The target is a bacterial KilA-N domain-containing protein, and the sequence shown may be only one domain of it.

Target sequence: MVYADEADLLNVALFGLTAKEWRQNNPDKSGNLRDYATLEQLVVLSNMESINALLIKQGLPQSDRLVQLNRVAITQMKSLVENKNIKQLK

Starting binder sequence, the first reference: SLSVEELLDRAYEIAAKYLKSEEARKEAEEWYRIHKEYIKLVEENGDTKKAKLKLYFFIVFVLLLIGKDQ

A model of the two together, with the target as the first chain:
């Protein structure tokens, strides 16, 4: 499985969708996938982009980078979204 | 005028003072190092807009860590 666009590698790792798949599911919405992302998701995408650049320099193929990026996405979303407000609201 | 990398260093010095736990400080420092390298390379290649956007999201990241750490 090879993605032609590194942005789509990140989109799949975090959202499970490519930009094209998002458009197909949302034909009537203006903008793109990232325009509807939360601030926390955008921060995680930025972190993933920086790590992906390092992994590319290390020579990791895209399939291995997807696994690591997905792991980063899960860890970072848990860290940044699971906050004290969740503990307070139950 | 300051480069984006220098702005990153200054912003981080200020923001990092608000991280109380060692775990939060270690996480922030690790990501600071990663983003500093990225910003340095992007800025050296002349893409100042991309460097500024990266700085913005990194600062937001640290602020989120501060909020979680409090």
């Amino acid at each position: 499985m090879v993605y032609a666009d590194e942005a789509d590698l990140l989109n799949v790792a975090l959202f499970g969708l490519t930009a094209k798949e998002w458009r197909q599911n949302n034909p009537d919405k203006s903008g793109n996938l990232r325009d509807y992302a939360t601030l926390e998701q955008l921060v995680v995408l930025s972190n993933m982009e920086s790590i992906n650049a390092l992994l590319i320099k290390q020579g990791l193929p895209q399939s291995d980078r997807l696994v690591q990026l997905n792991r980063v996405a899960i860890t970072q979303m848990k860290s940044l979204v699971e906050n004290k407000n969740i503990k307070q609201l139950k | 005028s300051l480069s984006v990398e220098e702005l990153l260093d200054r912003a981080y010095e200020i923001a990092a003072k608000y991280l109380k736990s060692e775990e939060a400080r270690k996480e922030a420092e690790e990501w600071y190092r990663i983003h500093k390298e990225y910003i340095k390379l992007v800025e050296e290649n002349g893409d100042t807009k991309k460097a500024k956007l990266k700085l913005y999201f990194f600062i937001v990241f640290v602020l989120l860590l501060i909020g979680k750490d409090q």

All structures and outcomes described here were computed; none was measured in a binding experiment.

## Step 1: Trp31, Ile34 and His35

The first step combined three substitutions on the binder's second helix: tyrosine in place of Trp31, leucine in place of Ile34 and lysine in place of His35. The complex formed by the target and the binder bearing all three is likely much looser than with the reference, which was retained. In the reference, Trp31 packed against target Asn47, Ile51, Val72 and Gln76, Ile34 lay against Ser50, Ile51 and Leu54, and His35 hydrogen-bonded to Asn47 and Ser50. The model gave no dependable placement for the variant, so its new contacts cannot be read. The positive charge brought by Lys35 may have suited this polar patch poorly, but the three effects cannot be separated.

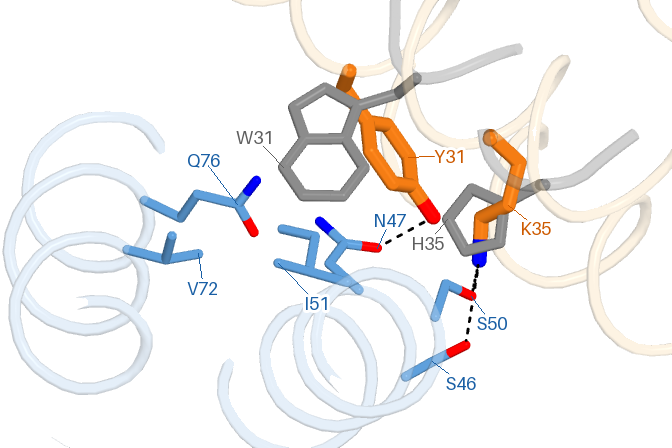
Tyrosine in place of Trp31 and lysine in place of His35, with the old side chains in gray, the new ones in orange and target residues Ser46, Asn47, Ser50, Ile51, Val72 and Gln76 in blue. Dashes in these pictures mark polar contacts in a single prediction; the text follows the consensus of the predictions, so the two can differ.

## Step 2: Ile34

This step made a single substitution, threonine in place of Ile34. Our calculations indicated that it strongly disfavored complex formation with the target, and the reference did not change. Ile34 had offered a greasy side chain to target Ser50, Ile51 and Leu54. Threonine is smaller and more polar, which probably weakened that packing. No reliable bound arrangement emerged for the variant, so the inference rests on the contacts of the old residue alone.

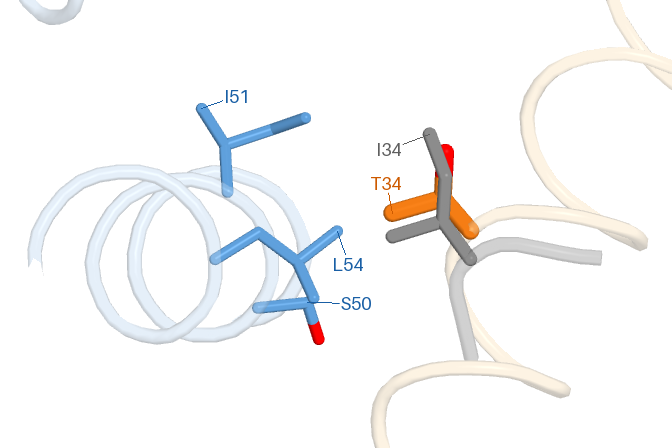
Threonine in place of Ile34, shown with target residues Ser50, Ile51 and Leu54.

## Step 3: Lys50, Lys54 and Leu64

Three substitutions on the third helix were made together: arginine in place of Lys50, aspartate in place of Lys54 and glutamate in place of Leu64. The variant is predicted to bind the target far worse, and the reference stood. Lys50 and Lys54 had both formed salt bridges with target Glu49. Lys54 had also hydrogen-bonded to the side chains of Ser46 and Ser50 and to the backbone of Ser46, while Leu64 packed on Leu80. Arg50 kept its positive charge, but Asp54 placed a negative charge where the target is already negative, a likely contributor to the loss. Glu64 also put a charge in a nonpolar contact, and no confident structure was available to divide the blame.

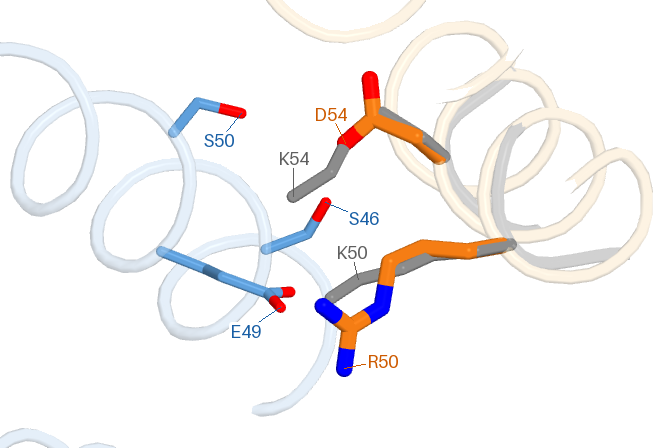
Arginine in place of Lys50 and aspartate in place of Lys54, laid onto the earlier design's pose, with target residues Ser46, Glu49 and Ser50.

## Step 4: Lys68

Arginine in place of Lys68, near the end of the third helix, was the only substitution. The variant is predicted to bind the target more strongly, and it became the new reference. Lys68 had hydrogen-bonded to both the side chain and the backbone of target Ser79. Arg68 kept the side-chain bond to Ser79, and its own backbone gained a hydrogen bond to Lys87. Elsewhere, the bond between binder Glu27 and target Gln76 disappeared. The added reach toward Lys87 may account for the gain, although the positive charge was merely conserved.

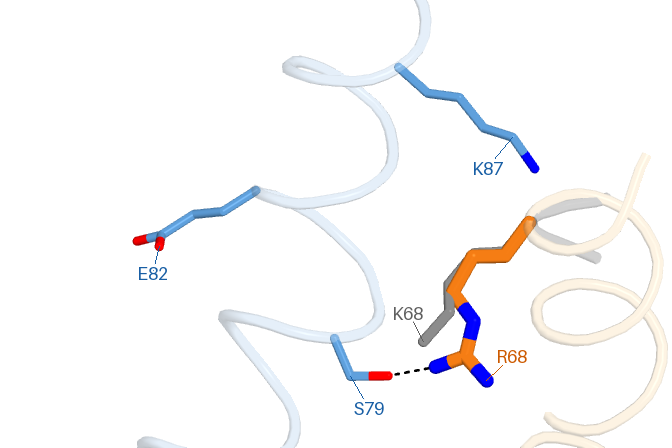
Arginine in place of Lys68, with target residues Ser79, Glu82 and Lys87.

## Step 5: Ile34 and Arg68

Methionine in place of Ile34 was paired with glutamate in place of Arg68. Introducing this pair is expected to lower binding to the target by a wide margin, so the Arg68 design remained the reference. Ile34 now rested on target Ser50 and Ile51, and Arg68 held its contacts with Ser79 and Lys87. The modelled complex was too uncertain to show what replaced them. Charge alone does not explain the result, since a glutamate might be expected to suit the positive Lys87. Nor can the loss be assigned to either substitution.

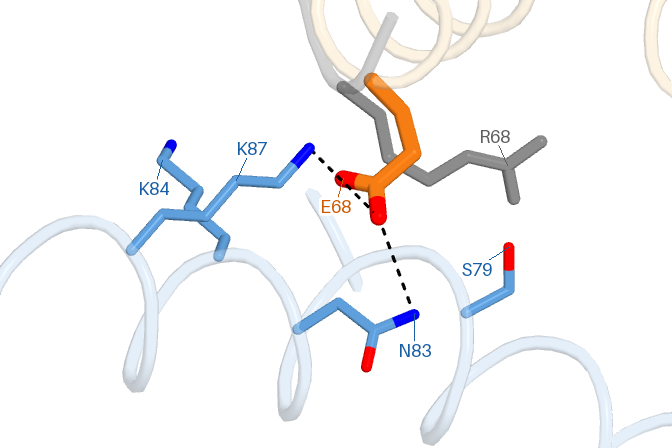
Glutamate in place of Arg68, with target residues Ser79, Asn83, Lys84 and Lys87.

## Step 6: Tyr38 and Phe61

This step joined asparagine in place of Tyr38, on the second helix, to leucine in place of Phe61, on the third. Scoring of the pair against the target placed it far below the reference, which was kept. Tyr38 had hydrogen-bonded to target Glu49 and packed against Glu49, Ser50 and Ala53. Phe61 had filled a nonpolar contact with Val43 and Leu80. Both replacements removed an aromatic ring, and that shared loss of bulk is a reasonable explanation. The variant had no trustworthy pose against which to test it.

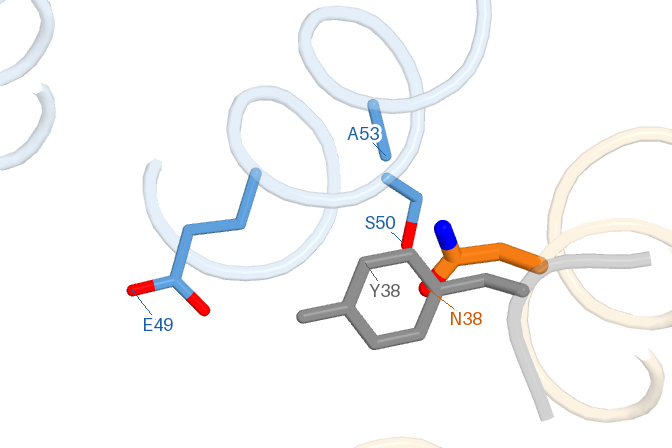
Asparagine in place of Tyr38, with target residues Glu49, Ser50 and Ala53.

## Step 7: Tyr38 and Leu64

Leucine in place of Tyr38 was tried with tyrosine in place of Leu64. The complex formed by the target and the binder bearing both is likely much looser than with the reference, which again carried forward. Leucine can still pack, but its side chain cannot make the hydrogen bond that Tyr38 made to target Glu49. At position 64, a larger and more polar residue replaced one that packed on Val43 and Leu80. Either change could have contributed; the prediction did not resolve a usable interface.

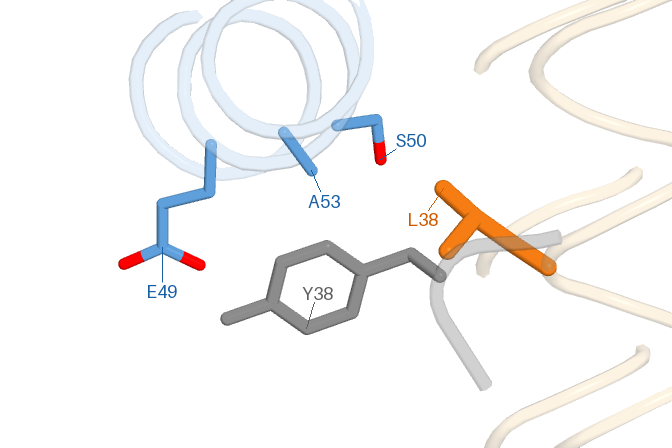
Leucine in place of Tyr38, with target residues Glu49, Ser50 and Ala53.

## Step 8: Lys54, Leu64 and Asp69

Three third-helix substitutions followed: arginine in place of Lys54, valine in place of Leu64 and glutamate in place of Asp69. Our calculations indicated that the combination strongly disfavored complex formation with the target, leaving the reference unchanged. Here the new contacts could be read. Arg54 preserved the salt bridge and packing with target Glu49 but lost the hydrogen bonds to Ser46 and Ser50. Val64 made only marginal contact with Leu80, and Glu69 lost the slight contact Asp69 had with Lys87. Tyr38 and Lys50 also lost contacts with Glu49. The positive charge at position 54 was evidently not enough to preserve the whole network, though the three substitutions remain entangled.

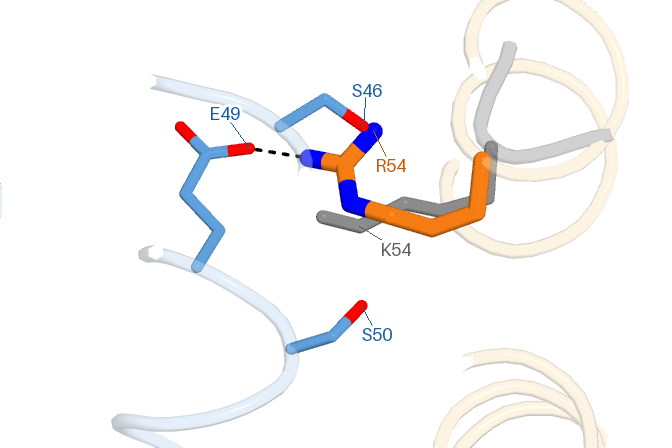
Arginine in place of Lys54, with target residues Ser46, Glu49 and Ser50.

## Step 9: Phe61

Glutamate in place of Phe61 was tested alone. The variant is predicted to bind the target far worse, and the reference was retained. Phe61 had packed on target Val43 and Leu80, two nonpolar residues. Glutamate carries a charge and lacks the aromatic ring, so it probably suits that surface poorly. The model could not place this variant with confidence.

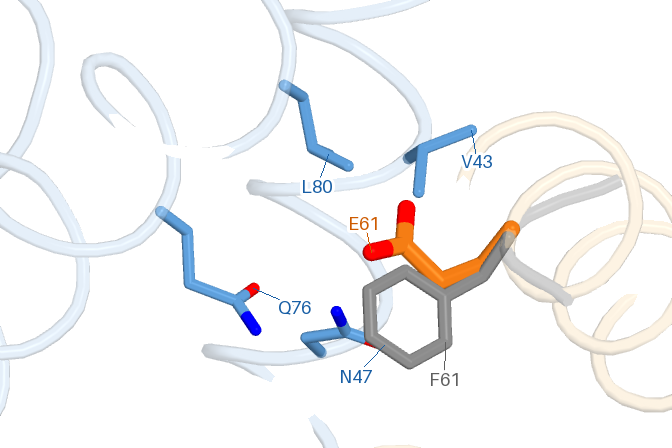
Glutamate in place of Phe61, laid onto the earlier design's pose, with target residues Val43, Asn47, Gln76 and Leu80.

## Step 10: Trp31 and Phe57

Methionine in place of Trp31 was combined with tyrosine in place of Phe57. The double variant is predicted to bind the target more strongly, and it became the new reference. Met31 kept the packing on target Asn47 and Ile51 but gave up Val72 and Gln76. Tyr57 packed on Leu42, Val43 and Ser46, just as Phe57 had. Around them, Glu27 gained a hydrogen bond to Ser79, Phe61 packed on Gln76 and Leu64 reached Leu39. In exchange, His35 lost its bond to Asn47, Arg68 its bond to Ser79, and Tyr38 its packing on Glu49. These mixed changes do not explain the gain, nor show which substitution produced it.

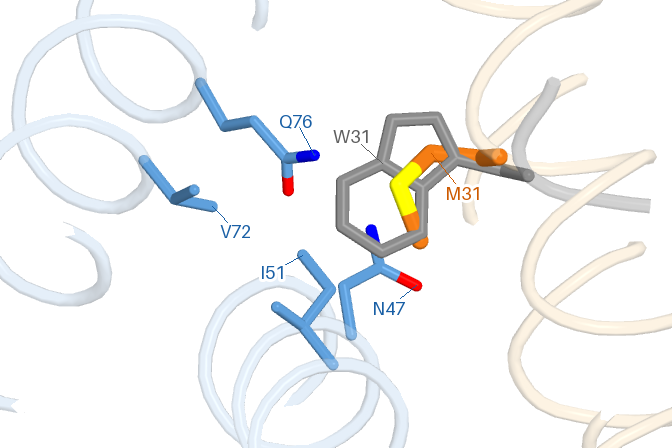
Methionine in place of Trp31, with target residues Asn47, Ile51, Val72 and Gln76.

## Step 11: Arg10, His35 and Leu53

This step brought together glutamate in place of Arg10, asparagine in place of His35 and lysine in place of Leu53. Introducing the three is expected to raise binding to the target, and the variant became the reference. Positions 10 and 53 had no steady target contact before or after. Asn35 hydrogen-bonded to both target Asn47 and Ser50, whereas His35 had bonded only to Ser50 while packing on both. A small, polar, uncharged side chain seems to suit this patch, but the other two substitutions may also have mattered. Tyr38 regained packing on Glu49 and Arg68 its bond to Ser79, while the Lys50 salt bridge with Glu49 was lost, as were the packing of Glu37 on Leu54 and of Leu64 on Leu39.

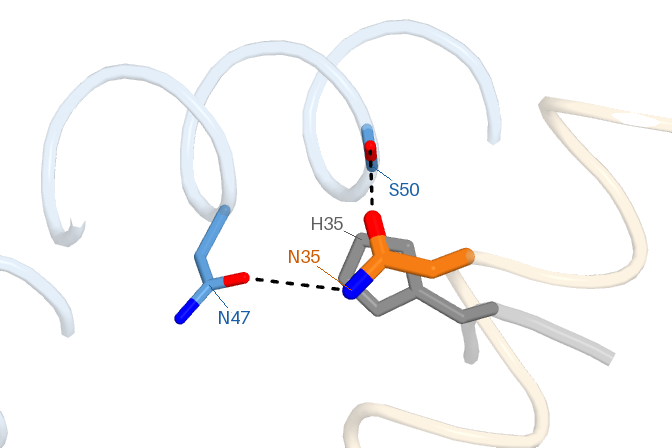
Asparagine in place of His35, with target residues Asn47 and Ser50.

## Step 12: Ile34, Lys54 and Asp69

Aspartate in place of Ile34, tyrosine in place of Lys54 and tyrosine in place of Asp69 were introduced together. Scoring of this variant against the target placed it far below the reference, which did not change. Asp34 set a charge against the packing surface of target Ser50 and Ile51. Tyr54 lacked the positive charge that had paired with Glu49. Both are plausible causes, whereas Asp69 had only grazed Lys87. Without a confident pose, their shares stay unknown.

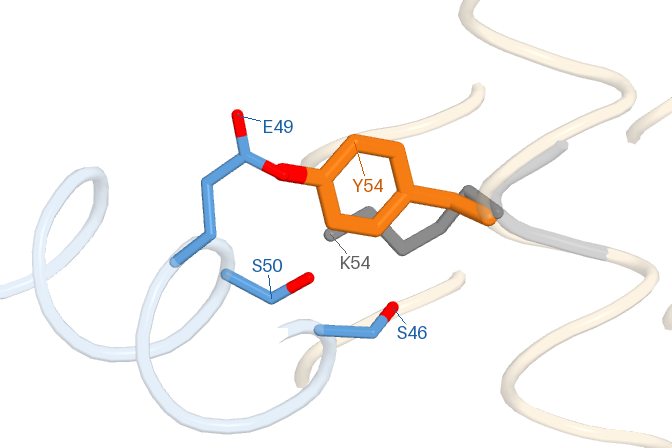
Tyrosine in place of Lys54, laid onto the earlier design's pose, with target residues Ser46, Glu49 and Ser50.

## Step 13: Glu27, Phe61 and Leu64

The substitutions were glutamine in place of Glu27, serine in place of Phe61 and isoleucine in place of Leu64. The complex formed by the target and the binder bearing them is likely much looser than with the reference, which was kept. Glu27 had hydrogen-bonded to target Ser79, Phe61 had packed on Val43 and Leu80, and Leu64 on Leu80. Serine is small and polar, so the loss of nonpolar bulk at position 61 is a likely factor. Isoleucine stayed nonpolar, and its effect, like that of Gln27, could not be isolated.

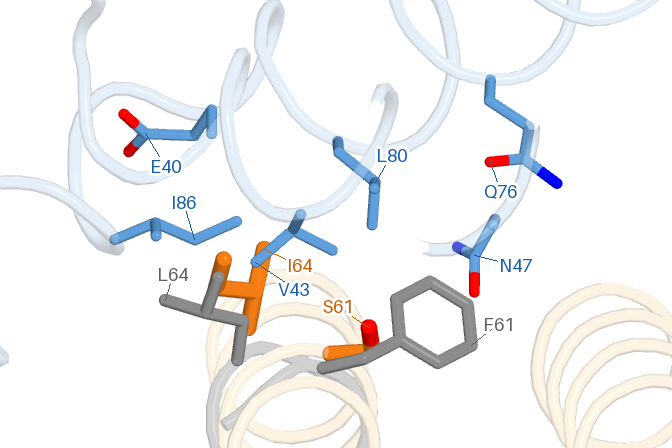
Serine in place of Phe61 and isoleucine in place of Leu64, with target residues Glu40, Val43, Asn47, Gln76, Leu80 and Ile86.

## Step 14: Met31, Tyr38 and Lys54

Leucine in place of Met31, asparagine in place of Tyr38 and serine in place of Lys54 formed the next combination. Our calculations indicated that it strongly disfavored complex formation with the target, and the reference remained in place. Tyr38 and Lys54 both engaged target Glu49, the first by a hydrogen bond and packing, the second by a salt bridge. Ser54 removed the positive charge and Asn38 the aromatic ring, which together probably weakened the hold on that residue. Leu31 remained nonpolar, and its part is unclear.

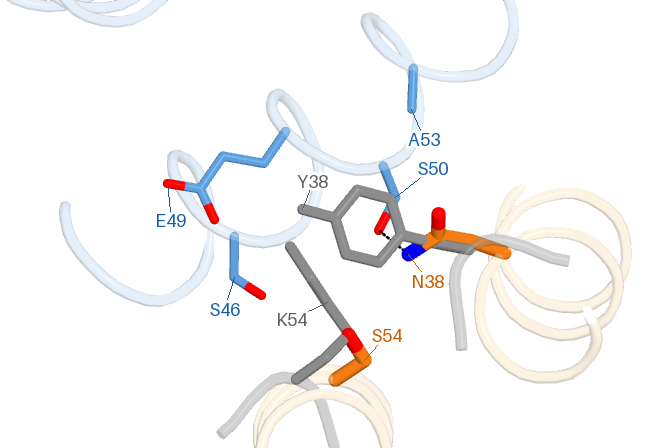
Asparagine in place of Tyr38 and serine in place of Lys54, with target residues Ser46, Glu49, Ser50 and Ala53.

## Step 15: Met31, Tyr38 and Phe61

Glutamine in place of Met31, tryptophan in place of Tyr38 and leucine in place of Phe61 were tried together. The variant is predicted to bind the target far worse, so the reference was carried forward again. Trp38 retained an aromatic ring but not the tyrosine hydroxyl, while Gln31 put a polar group where Met31 had packed on target Asn47 and Ile51. Leu61 was nonpolar but lacked a ring. Any of these differences might have contributed, and no dependable pose was found to rank them.

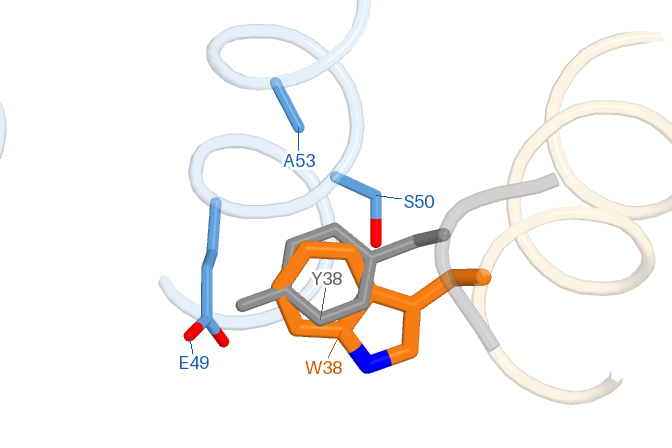
Tryptophan in place of Tyr38, with target residues Glu49, Ser50 and Ala53.

## Step 16: Lys50, Leu64 and Arg68

This step used leucine in place of Lys50, alanine in place of Leu64 and glutamine in place of Arg68. The variant is predicted to bind the target less strongly, and the reference was not replaced. Leu50 made no steady contact, where Lys50 had only brushed target Glu49. Ala64 packed on Ile86 and its backbone hydrogen-bonded to Asn83, but the packing of Leu64 on Leu80 was gone. Gln68 packed on Ser79 without the hydrogen bonds Arg68 had made to Ser79 and Lys87. Tyr38 also lost its bond to Glu49, and Leu65 its packing on Leu80. The new contacts apparently did not compensate for those lost, even though Gln68 removed a positive charge close to Lys87.

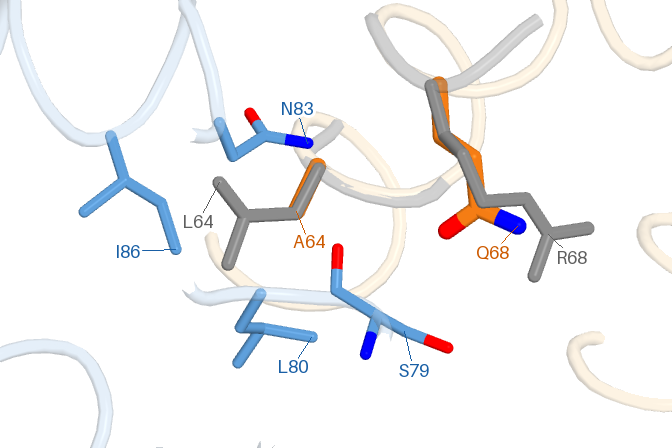
Alanine in place of Leu64 and glutamine in place of Arg68, with the old binder laid onto the new pose and target residues Ser79, Leu80, Asn83 and Ile86.

## The final design

The best design overall was the one reached at Step 11, predicted to bind far better than the starting binder. It carries Glu10, Met31, Asn35, Lys53, Tyr57 and Arg68.

Final binder sequence: SLSVEELLDEAYEIAAKYLKSEEARKEAEEMYRINKEYIKLVEENGDTKKAKKKLYYFIVFVLLLIGRDQ

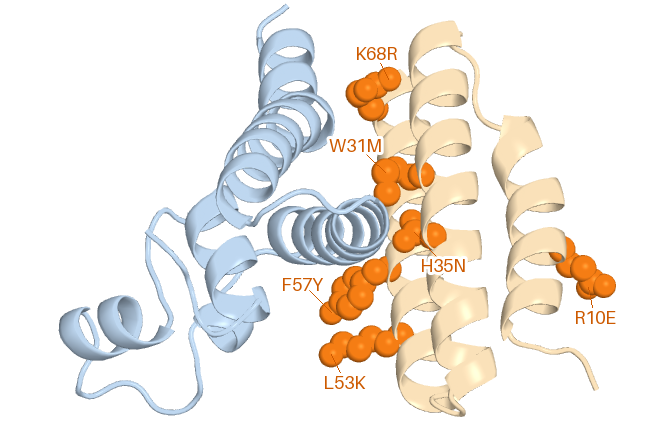
The whole final complex, with the target in pale blue, the binder in pale orange and the side chains that differ from the start as orange spheres.

## What this target wants from a binder

The predictions favor a nonpolar core flanked by polar and charged contacts. Isoleucine at position 34 and phenylalanine at position 61 have the clearest support: threonine at the first and glutamate at the second each brought a large predicted loss alone. The other replacements there also fared far worse, but always in combinations. Leucine at position 64 is favored more tentatively, since every alternative was tested alongside other substitutions.

Around target Glu49, the predictions favor tyrosine at position 38, which can both pack and hydrogen-bond, and lysine at position 54, which also reaches Ser46 and Ser50. Arginine at position 54 kept the charge but not those serine bonds. No replacement at either position was tested alone, so these remain cautious preferences. Position 50 appears less central, as its contact with Glu49 faded in the best design.

Arginine at position 68 has direct support over lysine. Asparagine at 35, methionine at 31 and tyrosine at 57 came with predicted gains, but in company, so their individual value is unproven. The predictions advise most clearly against charge in the nonpolar contact at position 61 and against trading Ile34 for a smaller, more polar residue; they also caution against giving up the positive charge facing Glu49.